Interviewer: The target is an AHH domain-containing protein from Sphingomonadaceae.

Its sequence is: MMRFSMINRKNDVGYVPGFQRHHLIPLQAASIAEIRKPLDAMGRGGFDFDNFVTNGVLLPSDEHLALKTGHPLHRGPHPRYNELVIERLLLIIRLSKQINEEVQRKVFFRLRIGLLQSTLRKALIGSPLPVFRLNKRDPGLSSSDFAELDSCVDALYTATHWPPVKSQDLT

The starting minibinder is: MSLKYFLFIQIAKVQEAADSLYEQRDENEGSKEAEVYERSYDILNEANEDIEDELLDMLDEAEQ

Modelled complex:
Amino acid sequence: MMRFSMINRKNDVGYVPGFQRHHLIPLQAASIAEIRKPLDAMGRGGFDFDNFVTNGVLLPSDEHLALKTGHPLHRGPHPRYNELVIERLLLIIRLSKQINEEVQRKVFFRLRIGLLQSTLRKALIGSPLPVFRLNKRDPGLSSSDFAELDSCVDALYTATHWPPVKSQDLT
Amino acid sequence: MSLKYFLFIQIAKVQEAADSLYEQRDENEGSKEAEVYERSYDILNEANEDIEDELLDMLDEAEQ
């Protein structure tokens, strides 16, 4: 497993200053027992906040680098992003509890977490250039107010509103 | 609660403190106080990354 500590670590060869490691599912979710307990129960092979391949992305923390790369600025709080992810996690957990078979429930949970993570990554650094922004200071925003940022969050809510998983999707 | 999850929660708490400093920087934009808040935010972020790197390496070695 590639851990976050293996990516862009300060003092390592190849360190790139002005970039931060972003948790797609934020660590703040671990503070919510309703989320933490199901995630921890998946075990190390099921879900790990520290798995960079599944839960990580490298984002610019400098406004110049954000403009140059076209990637979203990762500097300061992103509370609306966090709220969205937490709401989607709670929904996934609530739906998983409706599945009585333990194996099927864990498969559903793993699949929906993975889908959430891949959708968030595509929204942040997808190809072509990403359109989702995290912070009001992002130089890619047309305004420094919250209107454009709110539109990005609304688009992400739409992109993460998937239909219920059918039984054939669990095989 | 596993030790790894306890540490994730502590790192998140430090991030909340850093984010509060950044919010104060925004509320005081254009002042000398804003520079202090922003520098304090950067210091906490750097320390949080260093702590994360050291603690996660220690946990990985302990689990071998």

No binder here has been made or tested, so all structures and binding effects are predictions.

Is the binder mutant F8L/E63L predicted to retain less affinity than the starting sequence?

Designer: Yes, far less. In the first helix, binder F8 rests against target L27, F49 and D50, while E63, at the end of the second, forms a salt bridge with target R44. The mutant cannot be placed reliably on the target. Leucine may fill the ring's space poorly, but either mutation could be responsible. The start remains the parent sequence.

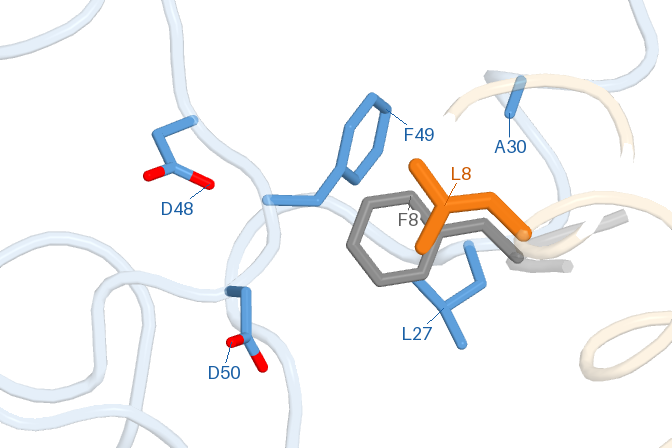
Binder F8L near target L27, A30, D48, F49 and D50, with the old side chain gray, the new one orange and target residues blue. Only one of the repeated predictions is pictured each time, with dashes for its possible hydrogen bonds; the discussion ignores those that don't recur across predictions.

Interviewer: What would you expect I9L/E63T to do to binding, if anything?

Designer: I'd expect it to weaken greatly. In the first helix, binder I9 touches target A30, S31 and R36, whereas leucine reaches only the first two. Nearby, binder A12 loses target Q28. Threonine at 63 gives up the salt bridge to target R44, so packing and charge pairing suffer together.

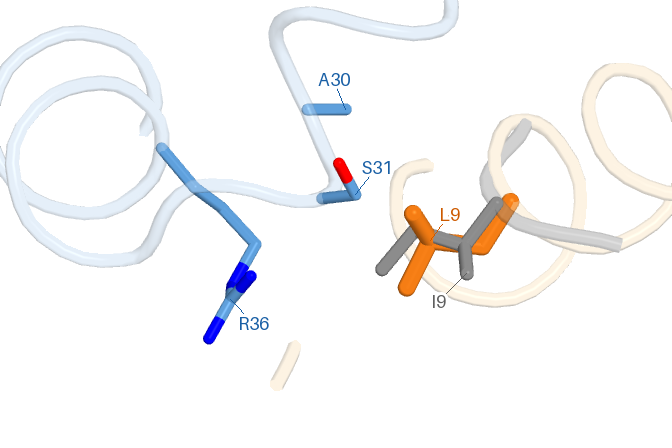
Binder I9L beside target A30, S31 and R36.

Interviewer: Does D42A give better affinity than the parent sequence has?

Designer: No, much poorer predicted affinity. Binder D42 and E38, a turn apart in the second helix, both pair with target R75. Alanine removes one salt bridge, and the E38 bridge disappears too. Binder Y22 gains a hydrogen bond to that arginine, but I infer that it is best held by the two acids together.

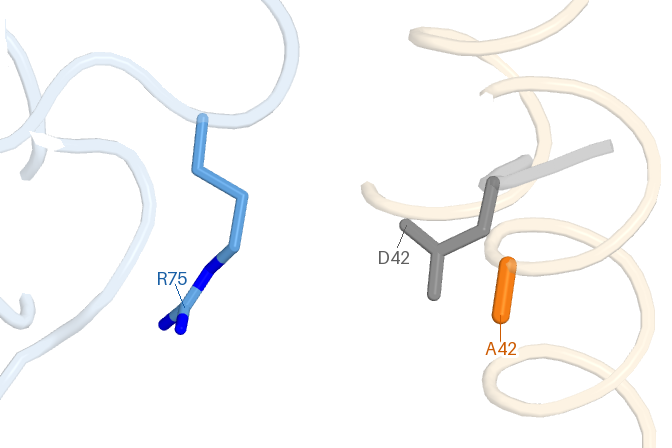
Binder D42A beside target R75.

Interviewer: What happens to affinity when E38K is introduced?

Designer: Predicted affinity falls sharply. The glutamate lies against target R75 and complements its charge, while lysine finds no lasting partner and probably repels it. Binder Y22 also loses contact with target G76 and P77 in the same loop.

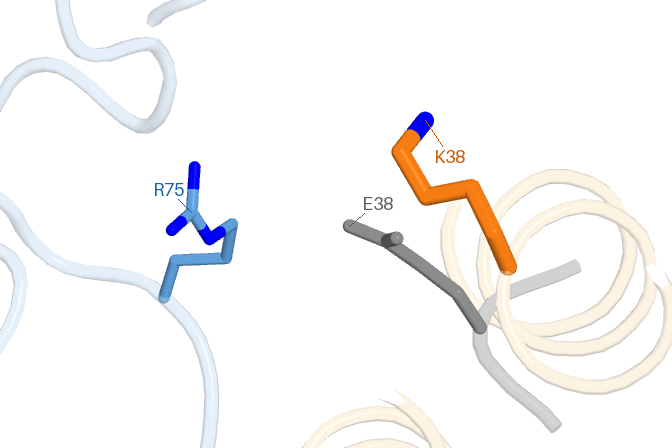
Binder E38K beside target R75.

Interviewer: Does the Y5H mutant retain less affinity than the parent sequence?

Designer: Yes, it is predicted to retain less. Early in the first helix, binder Y5 spreads across target R36, L39, D40 and F49. Histidine keeps R36 and F49 and hydrogen-bonds to D40, but loses L39. The smaller, more polar ring seems to cover this partly hydrophobic patch less well.

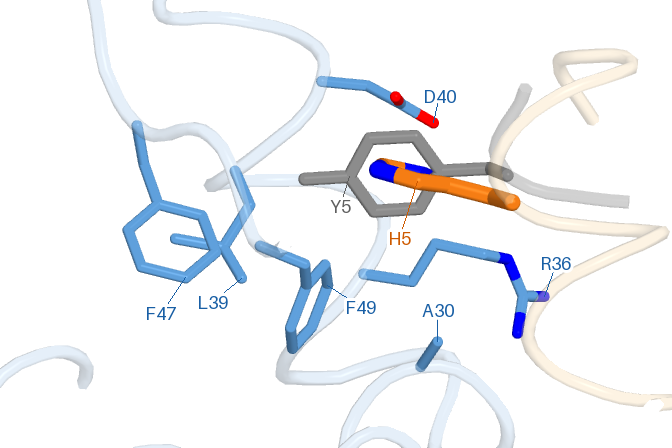
Binder Y5H among target A30, R36, L39, D40, F47 and F49.

Interviewer: What would you expect from E38Y?

Designer: Much weaker binding, going by the prediction. Tyrosine still lies against target R75 but cannot form the salt bridge, and binder E52 also loses its bridge to target R21. Together with the lysine mutant, this suggests that position 38 needs a negative charge as well as contact.

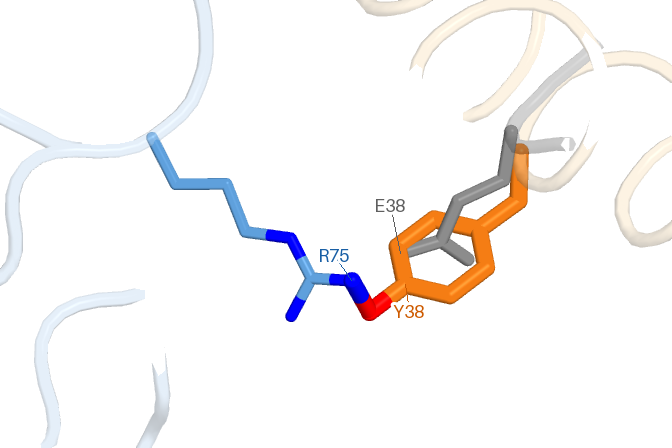
Binder E38Y beside target R75.

Interviewer: Does D42E/D53E improve on the affinity of the parent sequence?

Designer: No, computed affinity is far poorer, although both second-helix positions keep their charge. Binder E42 loses target R75. Binder D53 bridges target R9 and R21 and touches S5, whereas E53 keeps only R9 and S5. Glutamate is one carbon longer than aspartate, which may put the charge out of position at either site.

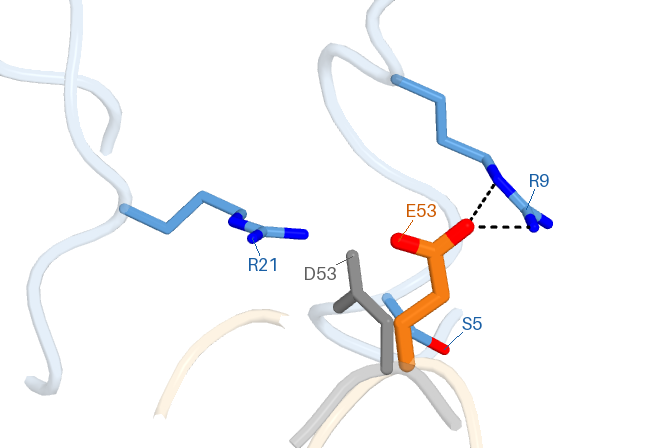
Binder D53E near target S5, R9 and R21.

Interviewer: What happens to affinity with R25L?

Designer: It holds about steady in the prediction. Binder R25, late in the first helix, sits near the like charge of target R137. Leucine removes that pairing but makes no stable contact of its own. The apparent repulsion may cost little, and the mutation is not carried forward.

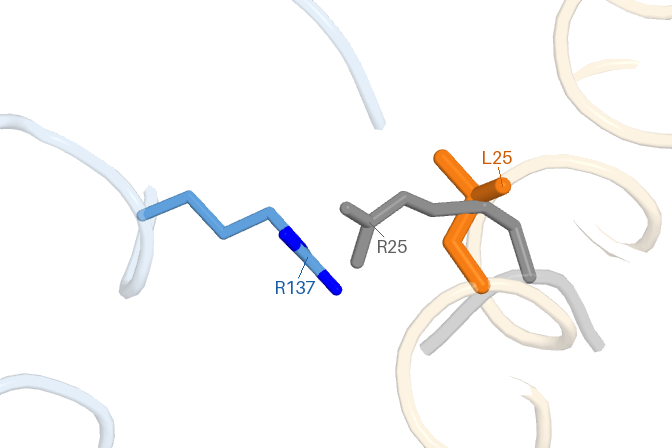
Binder R25L near target R137.

Interviewer: Does Y5I/D19L retain less affinity than the parent sequence?

Designer: Yes, far less is predicted. In the parent's first helix, Y5 covers the patch around target L39 and F49, and D19 touches target P77. The mutant has no dependable bound arrangement, so its contacts cannot explain the result. A need for tyrosine's broad ring would fit Y5H too, but D19L may contribute.

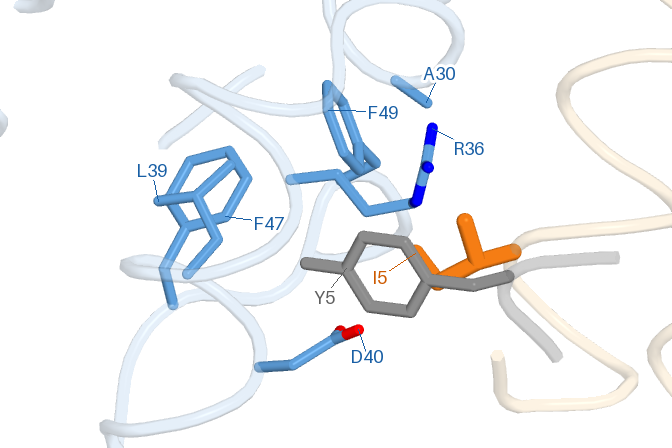
Binder Y5I with target A30, R36, L39, D40, F47 and F49.

Interviewer: What would A12T/D57Y do to the strength of binding?

Designer: I'd expect it to weaken it. In the first helix, binder A12 fits against target L27 and Q28; threonine keeps Q28 and hydrogen-bonds to the L27 backbone. In the second, binder D57 bridges target R3 and R9 and hydrogen-bonds to S5, while tyrosine only grazes target R3, S5 and M6. Losing that polar network is a plausible cost, though the mutations aren't separated.

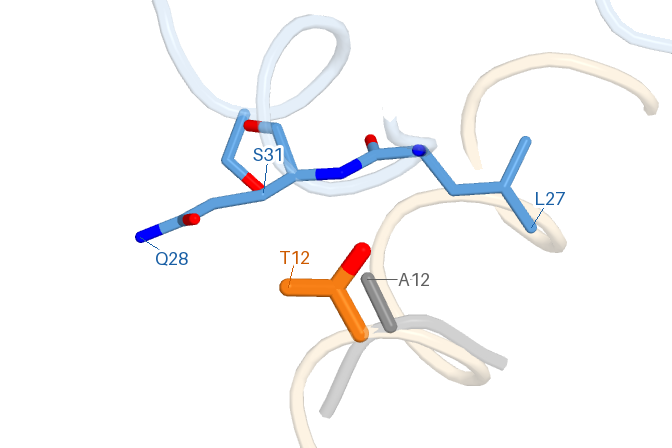
Binder A12T beside target L27, Q28 and S31.

Interviewer: Does E46I/E52L give the binder better affinity?

Designer: No, much poorer modelled affinity. Both mutations make second-helix acids hydrophobic. Binder E46 only brushes target K10, and isoleucine holds nothing steadily. Leucine at 52 trades a salt bridge with target R21 for a glancing touch on L27. Binder D57 also loses its bridge to target R9, so the charge network appears disturbed more widely.

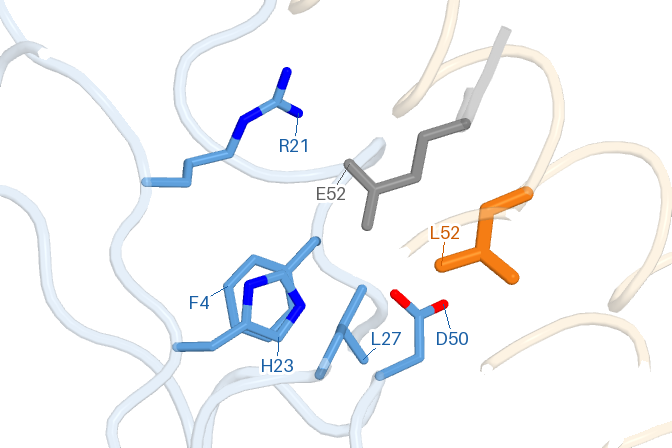
Binder E52L with target F4, R21, H23, L27 and D50.

Interviewer: What happens to affinity when F8Y/D19H is introduced?

Designer: Predicted affinity rises, and this becomes the parent sequence. Binder Y8 keeps the ring contacts with target L27, F49 and D50, and adds hydrogen bonds to D50 and the F49 backbone. Binder H19 touches target G76 as well as P77. A hydroxyl that adds bonds while preserving packing is an appealing explanation, but either mutation could supply the gain.

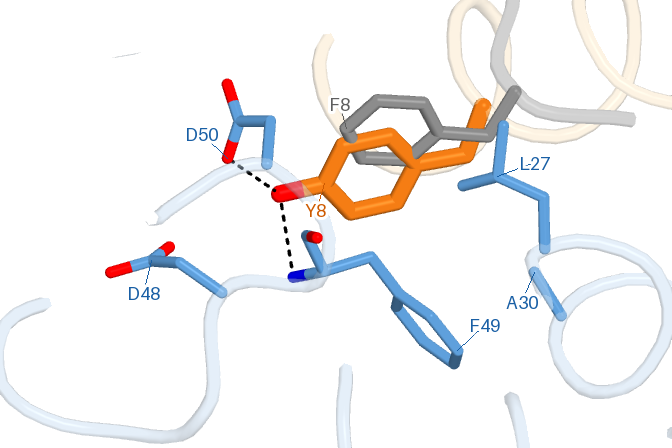
Binder F8Y among target L27, A30, D48, F49 and D50.

Interviewer: Does H19D/N45F retain less affinity than this new parent sequence?

Designer: No, it is predicted to hold more, and both mutations are carried forward. Position 19 returns to aspartate, touching only target P77. In the second helix, binder N45 hardly reaches target Q20, whereas phenylalanine settles against it. Binder Y41 gains a hydrogen bond to that glutamine, and binder E49 and E63 gain salt bridges to target R21 and R44. The ring may fill an underused space, though its effect isn't isolated.

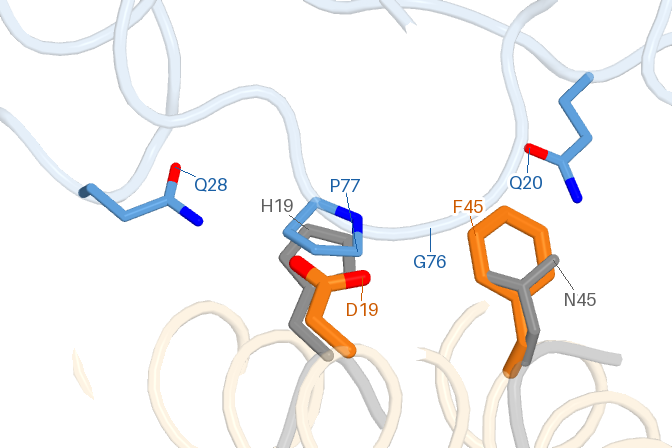
Binder H19D/N45F with target Q20, Q28, G76 and P77.

Interviewer: What would you expect N48D to do, if anything?

Designer: Weaken binding greatly, according to the prediction. Neither asparagine nor aspartate at this second-helix position makes a lasting target contact, so the contacts don't explain the drop.

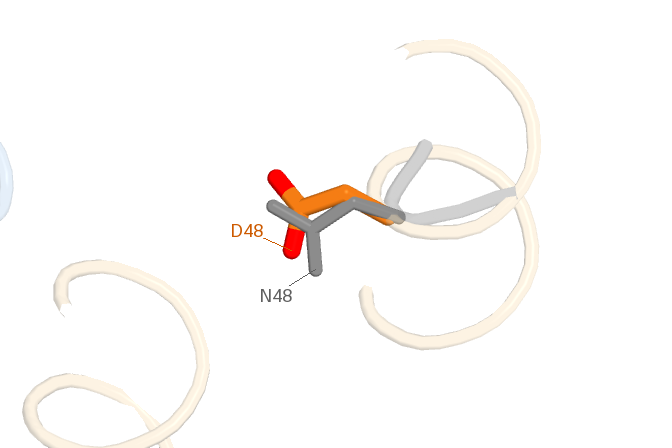
Binder N48D, with no target residue close enough to be drawn.

Interviewer: Does E52A give better affinity than the parent sequence has?

Designer: Yes, better predicted affinity, and the mutation is kept. In this parent, binder E52 hydrogen-bonds to target H23 but lies near the negative charge of target D50. Alanine has no stable target contact, and relief of that repulsion may outweigh the lost bond. The earlier leucine also removed the charge, but it came with a second mutation, in a parent where E52 still bridged target R21. Binder E49 now helps pair with that arginine.

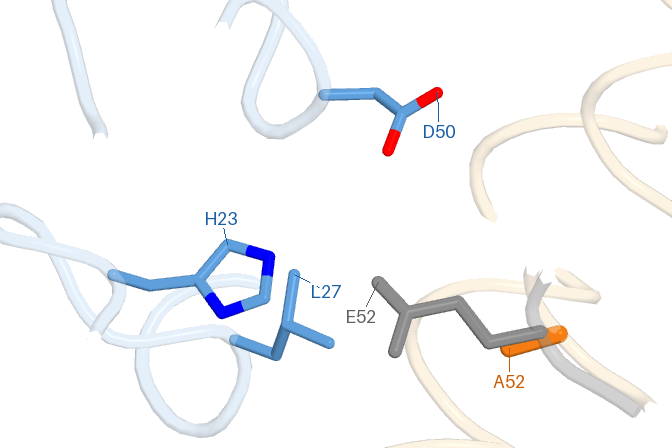
Binder E52A near target H23, L27 and D50.

Interviewer: What happens to affinity with Y22Q/E63A?

Designer: Computed affinity falls steeply. In the first helix, binder Y22 lies across target R75, G76 and P77 and hydrogen-bonds to R137, while binder E63 pairs with target R44. No trustworthy placement emerges for the mutant. Glutamine probably cannot replace the ring's flat surface, but the missing acid could also matter.

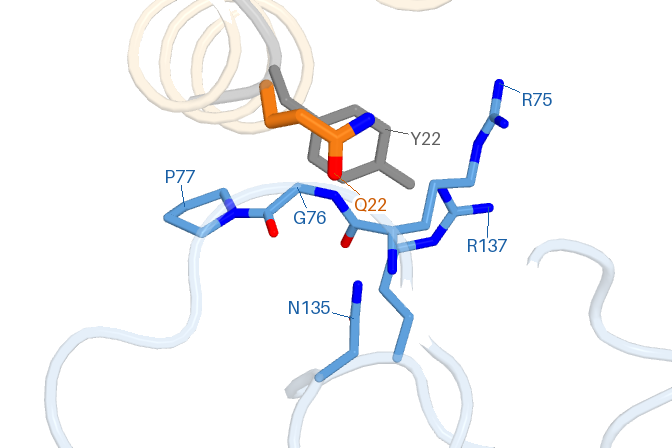
Binder Y22Q, laid onto the earlier design's pose, with target R75, G76, P77, N135 and R137.

Interviewer: Does the E49W mutant retain less affinity than the parent sequence?

Designer: Yes, less in the prediction. Binder E49, in the second helix, forms a salt bridge with target R21. Tryptophan gives that up to lean on target H23 and L27. The added packing apparently does not repay the lost charge pair.

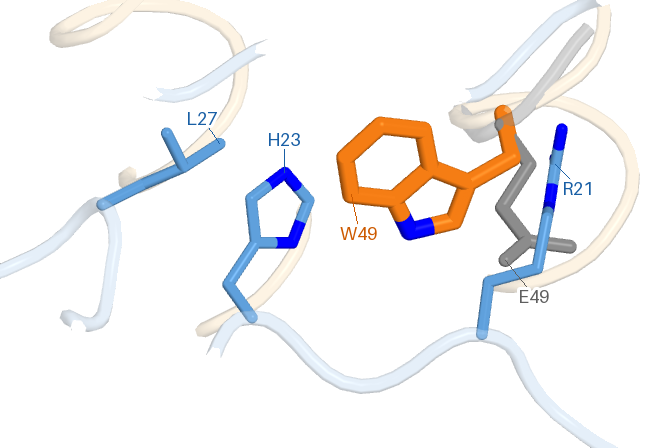
Binder E49W beside target R21, H23 and L27.

Interviewer: What would you expect M1Y/D53Q to do to binding?

Designer: I'd expect it to weaken severely. Binder M1, in the opening loop, touches target R36, and binder D53 bridges target R9 and R21. The mutant's position on the target is uncertain. Neutral glutamine cannot make those salt bridges, and the D53E mutant also fares badly, but both carry a second mutation.

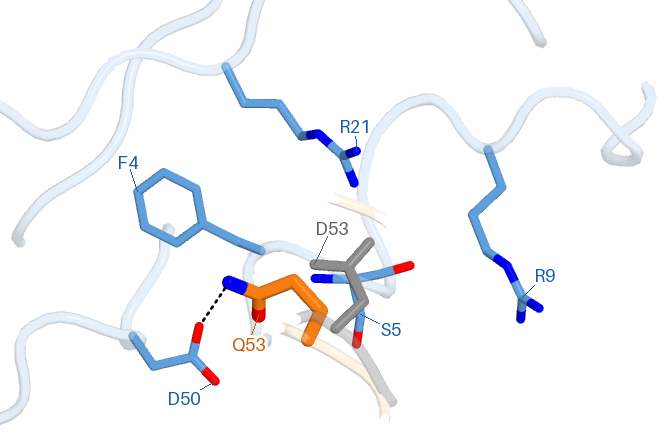
Binder D53Q with target F4, S5, R9, R21 and D50.

Interviewer: Which design comes out best overall?

Designer: The one carrying F8Y/N45F/E52A, which is predicted to bind far better than the start and has a confidently modelled interface.

Its sequence is: MSLKYFLYIQIAKVQEAADSLYEQRDENEGSKEAEVYERSYDILFEANEDIADELLDMLDEAEQ

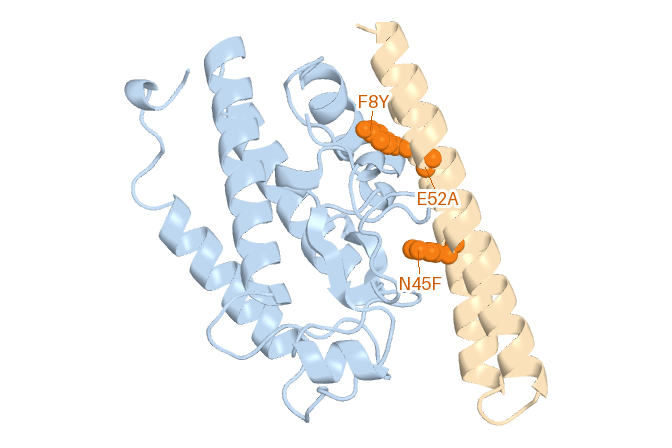
The whole final complex, with the target pale blue, the binder pale orange and side chains that differ from the start as orange spheres.

Interviewer: What does this target want from a binder?

Designer: The predictions favor aromatic packing combined with well-placed acids. In the binder's first helix, Y5 and Y8 cover the patch around target L27, L39 and F49, supported by the nonpolar I9, I11 and A12. In the final model, Y8 hydrogen-bonds to target D48, so its hydroxyl's partner can vary. Binder Y22 and Y41 lie against the target loop around R75 and G76, and binder F45 covers target Q20.

Along the second helix, they favor acids facing the target's arginines: binder E38 and D42 for target R75, E49 and D53 for target R21, D53 also for target R9, D57 and D60 for target R3, and E63 for target R44. Single mutations support E38, D42 and E49 most directly. At binder position 52, near target D50, a small neutral side chain is preferred in the final setting.

They argue against shrinking the aromatic side chains, or replacing the arginine-paired acids with neutral or positive ones. Even lengthening the aspartates at 42 and 53 together is disfavored, as is adding one at 48. A new contact tends not to improve predicted binding when it costs an established salt bridge.